A phenylalanine on a helix of the tellurite resistance methyltransferase TehB sits amid a hydrophobic patch bordered by polar loops. This patch is the site addressed by a 91-residue minibinder. All structures and binding outcomes described here come from computation, and none has been measured.

Target sequence: MSTDLNSRYGLNPAHSEVIEACRVVAPCSVLDMGCSNGRNALYLSQQGFDVTAVDNNSAAIDMLQQIVNREGIDNIKPQVYDINSAGLSSEYGWIVCTVTLMFLDPGRVEAVIADMQEHTLPGGYNTIVCAMNTDEHPCPVGFPFTLGAGQLREAYGGWELIKYNEDVGTMHNGARLQFATMLARKPE

Starting binder: MLEEYLERFAEILASVDDEDKDEVAEKLKEFLEEVEENAEELKDDGPELYKAFYKELLKEMKNAFNNGDEEEMELFIDVFEILNDIIKKLQ

In silico complex, binder last:
């Protein structure tokens, strides 16, 4: 019986797109890019993945490391990493980047995406959830970076798009946010 | 004055973890209205002050989204809209 570590440590659940993608992606090496407090990393560890969890915020990484140590988890490697650097040193079966790209330096995001693609093993996966700003649905939030209509789809030309949408969600306060949501598989 | 406003803004934002989100929203709205009412005192410093507010709010927004805190996400979106409206009026 697995224990819900997120609840135990006062964390919110893993992103719903990560949970759903686990029904498609078999356990493998996974990079949780922009892991923050570890809500995705802890979930993925319990699903049997070998997790590398990276974030610019060293305090968040230290806190995740403490949880890992306390629980005796042997399949999460928390690491401080400057995501804007676009300088991954390993390859992964799955790279997860949820609600992270929109906070990066806008001039670096293209390089970061290319770096993710290059460091995904053949037949591996990328998951991205990122805010959009389109003529039809202007973004009400001043994120440093937003995707335009079709931009993420074009960046993954040649990949198999297992899931892709640019849906608009409405929050309880009435705010309308459009997100590009993707699970893509790299050619063999 | 500028530093005092920044410190007060940051303090209100940081209280989101300890206080009712609706109360924090009211404090932020009232604070920003106070700053706007004193715009003449700020003169040439107003635009820089609002850019600094934006940077502080962006830090809190990043935490809310990365951590999946929907109540904080909604709060900070509302504050962004208020701040954006003020910035447009100052142009």
């Amino acid at each position: 019986m697995s224990t819900d570590l997120n609840s135990r440590y006062g964390l919110n659940p893993a992103h719903s797109e990560v949970i759903e993608a686990c029904r498609v992606v078999a356990p493998c090496s996974v990079l949780d890019m922009g892991c923050s407090n570890g809500r995705n990393a802890l979930y993925l560890s319990q699903q049997g993945f070998d997790v590398t969890a990276v974030d610019n915020n060293s305090a968040a990484i230290d806190m995740l490391q403490q949880i890992v140590n306390r629980e005796g988890i042997d399949n999460i490697k928390p690491q401080v990493y400057d995501i804007n650097s676009a300088g991954l040193s390993s390859e992964y079966g799955w790279i997860v980047c949820t609600v992270t790209l929109m906070f990066l330096d806008p001039g670096r995001v293209e390089a970061v995406i290319a770096d993710m693609q290059e460091h995904t093993l053949p037949g591996g996966y990328n998951t991205i959830v990122c805010a959009m700003n389109t003529d039809e649905h202007p973004c009400p939030v001043g994120f440093p970076f937003t995707l335009g209509a079709g931009q993420l789809r074009e960046a993954y030309g040649g990949w198999e798009l297992i899931k892709y949408n640019e849906d608009v969600g409405t929050m309880h306060n009435g705010a309308r946010l459009q997100f590009a949501t993707m699970l893509a598989r790299k050619p063999e | 004055m500028l530093e005092e406003y920044l410190e007060r803004f940051a303090e209100i934002l940081a209280s989101v973890d300890d206080e009712d989100k609706d109360e924090v929203a009211e404090k932020l709205k009232e604070f920003l209205e106070e700053v706007e009412e004193n715009a003449e005192e700020l003169k040439d410093d107003g635009p820089e002050l609002y850019k600094a507010f934006y940077k502080e709010l962006l830090k809190e927004m990043k935490n809310a989204f990365n951590n999946g805190d929907e109540e904080e996400m909604e709060l900070f979106i509302d504050v962004f809209e208020i701040l954006n409206d003020i910035i447009k009026k100052l142009q």

The phenylalanine is target F103, and it meets L58, M61, K62 and F65 of the binder's second helix. The end of that helix and the following loop reach target N12, S36, N37 and R39, while the third helix lies against target V141 and M171 to L177. Each trial modifies the parent sequence, meaning the best design so far.

## Trial 1: E41K

E41K leaves predicted affinity essentially unchanged. Neither side chain makes a lasting target contact from this part of helix 2, which probably explains why charge reversal is tolerated. The substitution is not kept.

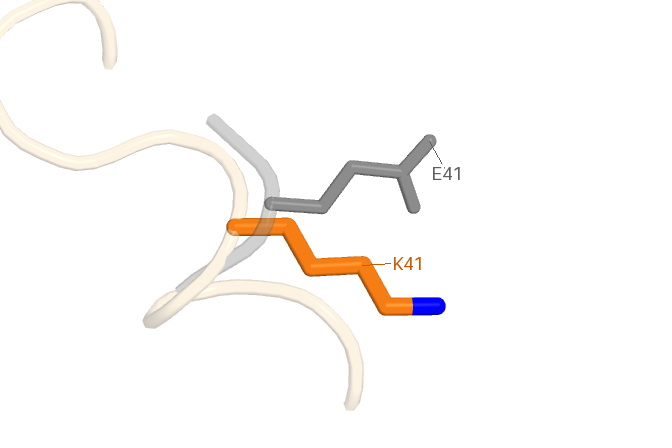
E41K, with no target residue near enough to draw; close-ups show old side chains in gray, new ones in orange and target residues in blue. Dashes in these pictures mark polar contacts in a single prediction; only those that persist from model to model count as bonds in the text.

## Trial 2: K62Q/G68W/E81Y

K62Q/G68W/E81Y is predicted to bind worse and is discarded. Binder Q62 still meets target F103, and Y81 rests against target P140. W68 reaches target V99 and F179 but gives up the glycine's backbone hydrogen bond to target N12. The added packing may not repay that loss, although no single substitution can be blamed.

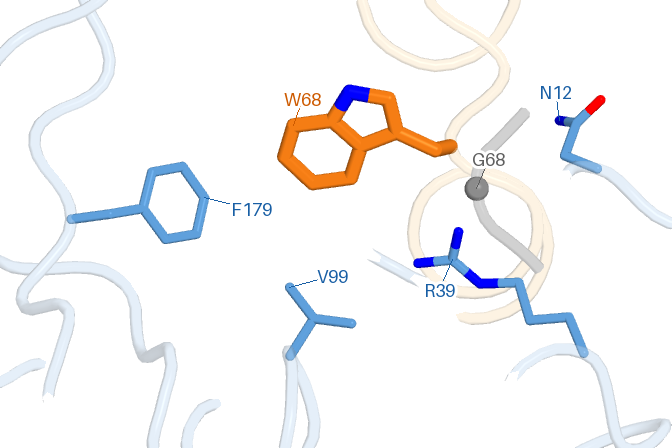
G68W with target N12, R39, V99 and F179.

## Trial 3: E74L

With E74L, predicted affinity falls. Binder E74 in helix 3 hydrogen-bonds to the side chain and backbone of target H172 and, through its own backbone, to target N173. Leucine still lies against this loop but makes none of those bonds, suggesting that shape alone is insufficient. The parent sequence stands.

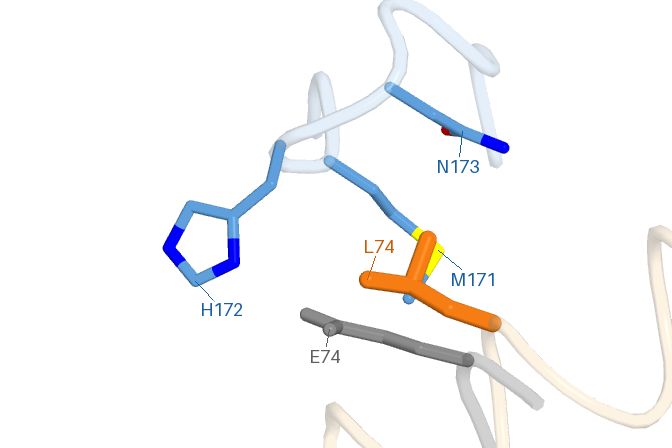
E74L beside target M171, H172 and N173.

## Trial 4: E74Q

E74Q also ranks lower than the parent sequence. Glutamine hydrogen-bonds to target N173 but loses contact with target H172. Because it is nearly the same size as glutamate, the carboxylate itself appears to matter, and E74 stays.

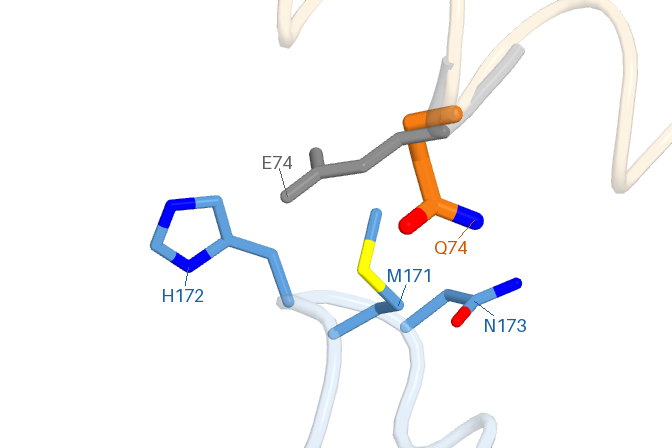
E74Q and the target loop residues M171, H172 and N173.

## Trial 5: K62E/N67L/G68M

Predicted affinity falls sharply for K62E/N67L/G68M, which is rejected. Binder E62 remains on target F103, but L67 cannot make the asparagine's side-chain hydrogen bonds to target S36 and N37. The backbone bond from binder position 68 moves from target N12 to R39. The binder also shifts, losing contacts with target V141, G142 and P144, so the cost cannot be assigned to one position.

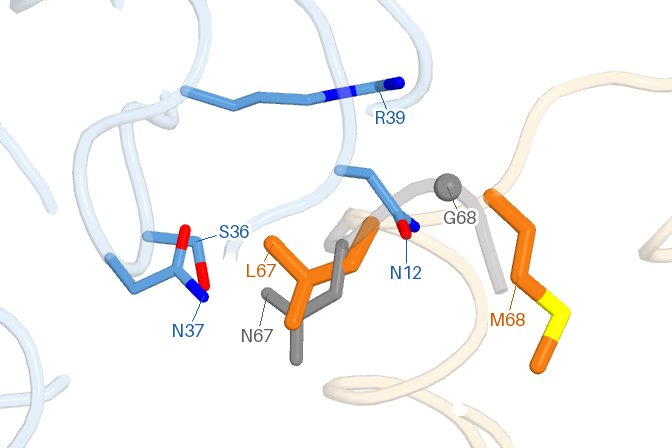
N67L/G68M with target N12, S36, N37 and R39.

## Trial 6: G68L

G68L alone is predicted to bind much worse. Its backbone bond to target N12 survives, but binder M61 leaves target V141, F65 leaves target L177, and N67 loses its bond to target S36. A side chain in this loop may distort the turn between the helices. The glycine is retained.

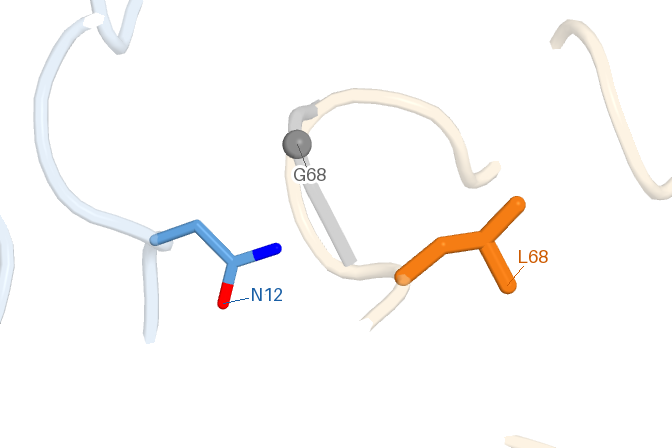
G68L near target N12, with the old binder superimposed on the new pose.

## Trial 7: N67D/E74L/F80H

N67D/E74L/F80H ranks far lower and is dropped. Binder D67 preserves hydrogen bonds to target S36 and N37, and H80 adds one to the backbone of target G142. However, L74 again lacks the glutamate's bonds, and binder D78 releases target N173. Since E74L alone costs less, the other substitutions probably contribute.

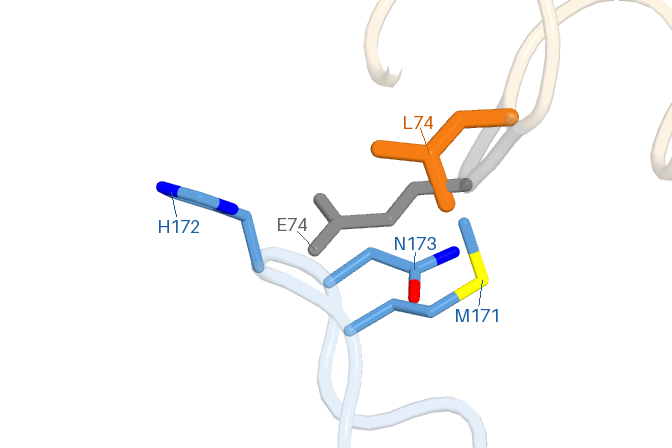
E74L against target M171, H172 and N173.

## Trial 8: M61E

Predicted affinity falls with M61E, so methionine stays. Binder M61 lies among target F103, V141 and F143, whereas glutamate reaches only F103 and V141. Placing a charge in these nonpolar surroundings probably costs hydration without providing a partner.

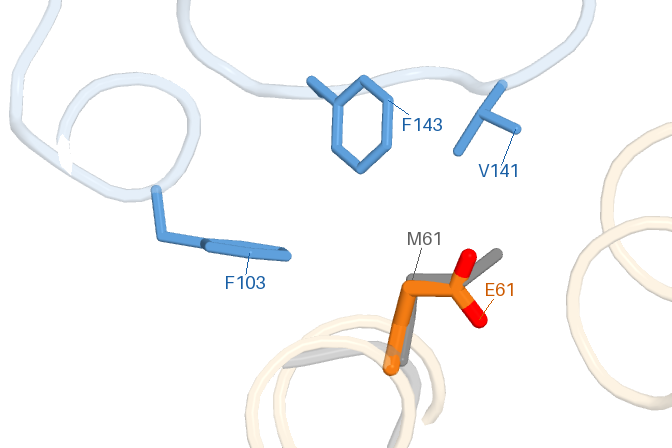
M61E among target F103, V141 and F143.

## Trial 9: Y54Q/L58I/I77T

Y54Q/L58I/I77T is predicted to bind worse and is not adopted. Binder Q54 loses the tyrosine's packing and hydrogen bond at target G142, while I58 keeps the leucine's partners, target F103 and P144. The smaller, more polar T77 trades target V141, A175 and L177 for G142, and the binder shifts. Lost hydrophobic packing is a plausible cause, but this trial does not isolate it.

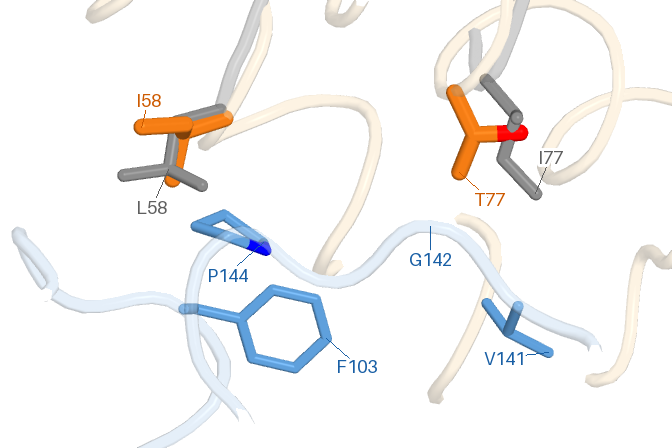
I77T and L58I with target F103, V141, G142 and P144, the old binder overlaid on the new pose.

## Trial 10: L58F/M61W/K62T

For L58F/M61W/K62T, predicted affinity falls steeply. All three original residues touch target F103, and the variant cannot be placed reliably on the target. The larger aromatic side chains may crowd this patch, but there are no dependable contacts to confirm it. The parent sequence is unchanged.

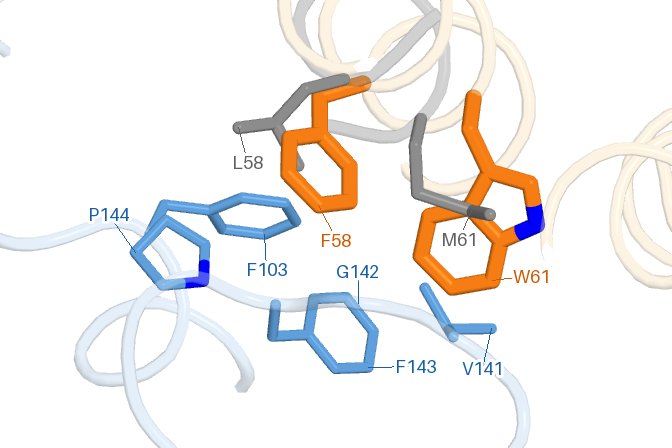
L58F/M61W with target F103 and V141 to P144.

## Trial 11: M61F/N66E/F80L

M61F/N66E/F80L ranks much lower and is set aside. It alters the methionine on target F103, the asparagine bonded to the backbone of target V99, and the phenylalanine covering target V141 and G142. Its modelled position is too uncertain to show which change is responsible.

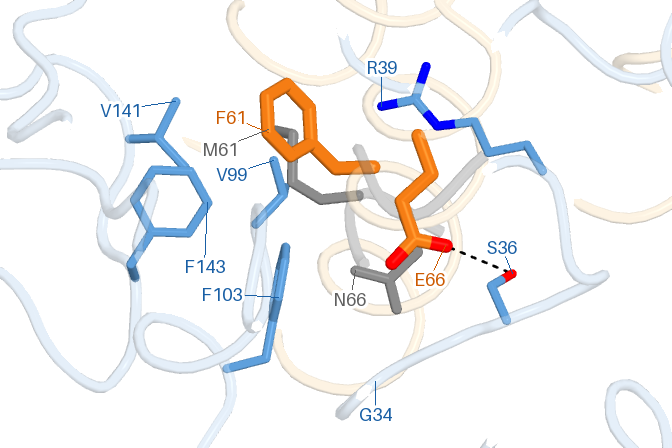
N66E and M61F with target S36, R39, V99, F103, V141 and F143.

## Trial 12: I77N

I77N is predicted to bind far worse, and isoleucine is kept. Binder I77 fits among target V141, A175 and L177, but asparagine touches only V141. The backbone bond from binder E74 to target N173 also disappears. A polar amide seems poorly suited to this hydrophobic recess.

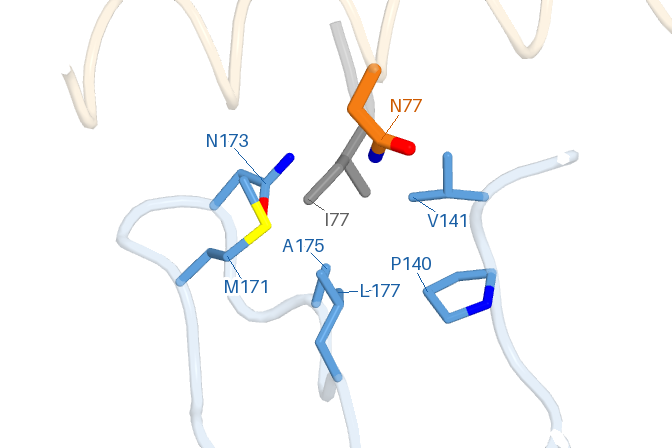
I77N with target V141, N173, A175 and L177.

## Trial 13: N66K

N66K ranks about level with the parent sequence and is not carried forward. Lysine loses the hydrogen bond to the target V99 backbone, but keeps the contact with target S36 and its own backbone bond to target R39, and adds contact with target G34. The bond to V99 therefore seems replaceable.

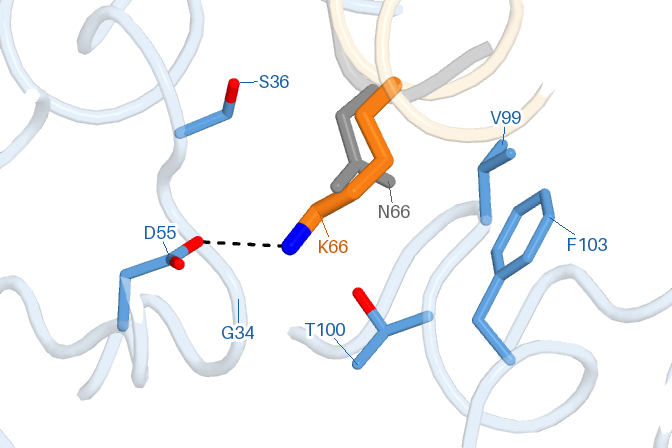
N66K near target G34, S36, V99 and F103.

## Trial 14: N67Q

Predicted affinity holds steady with N67Q, so the parent sequence remains. Glutamine keeps the backbone bond to target N12 and still touches target N37, but lacks the asparagine's bonds to target S36 and N37. Those bonds appear to contribute little on balance.

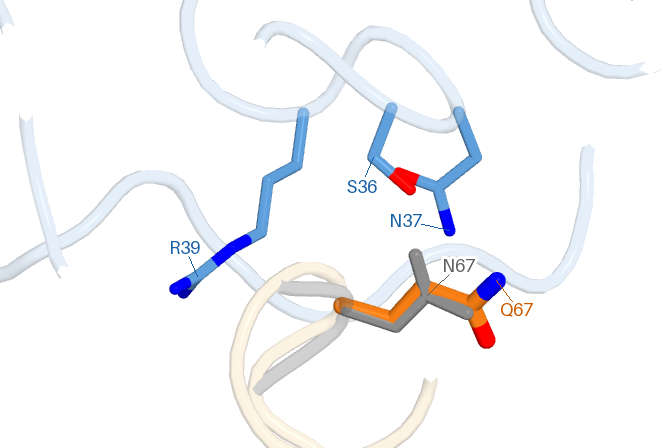
N67Q beside target S36, N37 and R39.

## Trial 15: G68N

G68N is predicted to bind worse and is discarded. Asparagine only grazes target N12 and R39, and the backbone bond to N12 is lost. With both polar and nonpolar replacements ranking lower, the turn probably benefits from glycine's small size or backbone freedom.

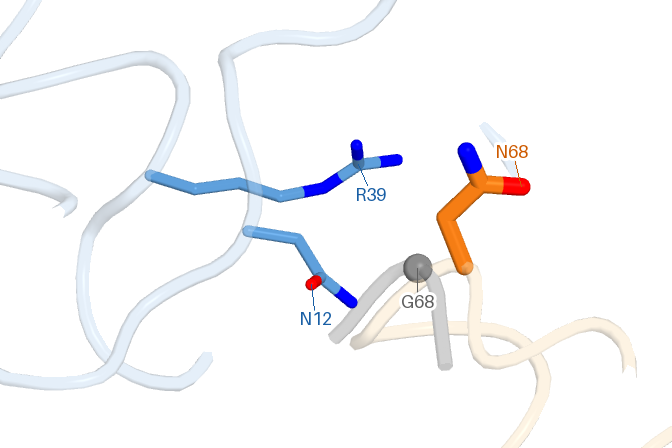
G68N with target N12 and R39.

## Trial 16: Y54Q

Y54Q alone is predicted to bind better and becomes the parent sequence. Glutamine gives up the tyrosine's contacts with target G142, while in helix 3 binder E81 settles against target P140 and N84 hydrogen-bonds to that proline's backbone. Removing the ring may let the binder seat differently along this loop. The loss in trial 9 thus probably comes from L58I, I77T or both.

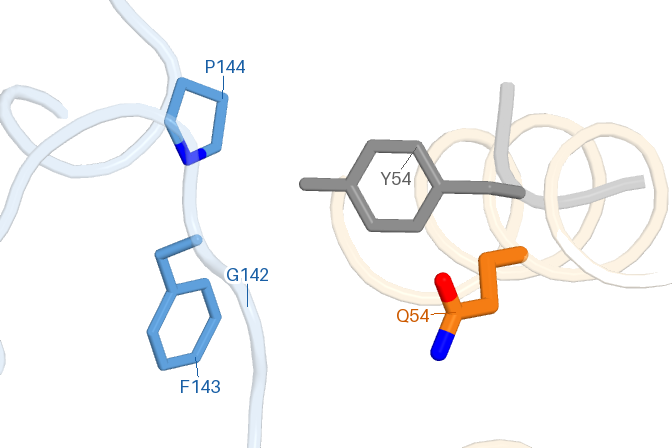
Y54Q near target G142, F143 and P144.

## Trial 17: K43T/D69E/E81V

Predicted affinity rises with K43T/D69E/E81V, and all three substitutions join the parent sequence. Binder position 43 stays clear of the target, and V81 only brushes target P140. In the binder loop, the longer E69 hydrogen-bonds to target N12, which aspartate scarcely reaches. Binder I77 also gains target M171, while F65 loses target V99. The new bond may explain the gain, but D69E is not tested alone.

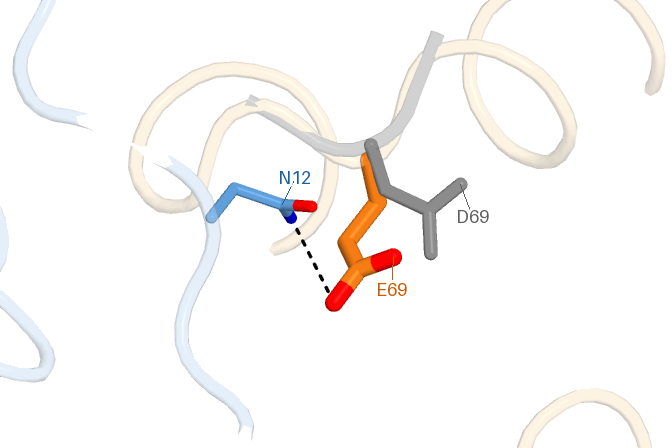
D69E beside target N12.

## Trial 18: L58F/N67Q/E70K

L58F/N67Q/E70K ranks far lower, with no reliable placement on the target, and is rejected. In the parent sequence, binder L58 lies along target G142 to P144, N67 bonds to target S36 and N37, and E70 grazes target M171 and H172. N67Q is neutral in the earlier background, so suspicion falls on E70K or on L58F, which also features in trial 10.

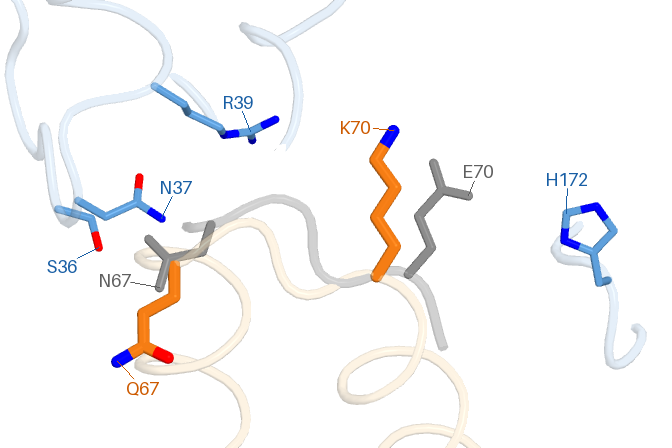
N67Q/E70K with target S36, N37, R39 and H172, the variant superimposed on the earlier design's pose.

## Final design and target preferences

The best design, from trial 17, carries K43T/Y54Q/D69E/E81V. It is predicted to bind better than the starting binder, and its interface is modelled with confidence.

Final sequence: MLEEYLERFAEILASVDDEDKDEVAEKLKEFLEEVEENAEELTDDGPELYKAFQKELLKEMKNAFNNGEEEEMELFIDVFVILNDIIKKLQ

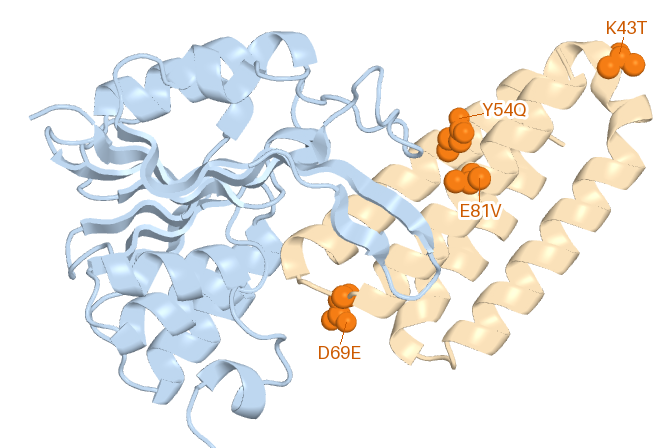
The final complex, with the target in pale blue, the binder in pale orange and side chains that differ from the start as orange spheres.

The predictions favor a hydrophobic center of binder L58, M61, F65, I77 and F80 over target F103, V141 to P144, L177 and F179. Methionine at 61 and isoleucine at 77 outrank the polar replacements tried, while F65 is supported only by its contacts. Larger aromatics at 58 and 61 occur only in combinations that rank far lower, and warrant caution.

Around this center, the predictions favor glutamate at binder position 74 for target H172 and N173, and glycine at 68 for the turn beside target N12, possibly aided by glutamate at 69. Glutamine is preferred to tyrosine at 54, while 66 tolerates lysine and 67 glutamine. The clearest changes to avoid are adding a side chain at 68, removing the carboxylate at 74, and placing polar groups at 61 or 77.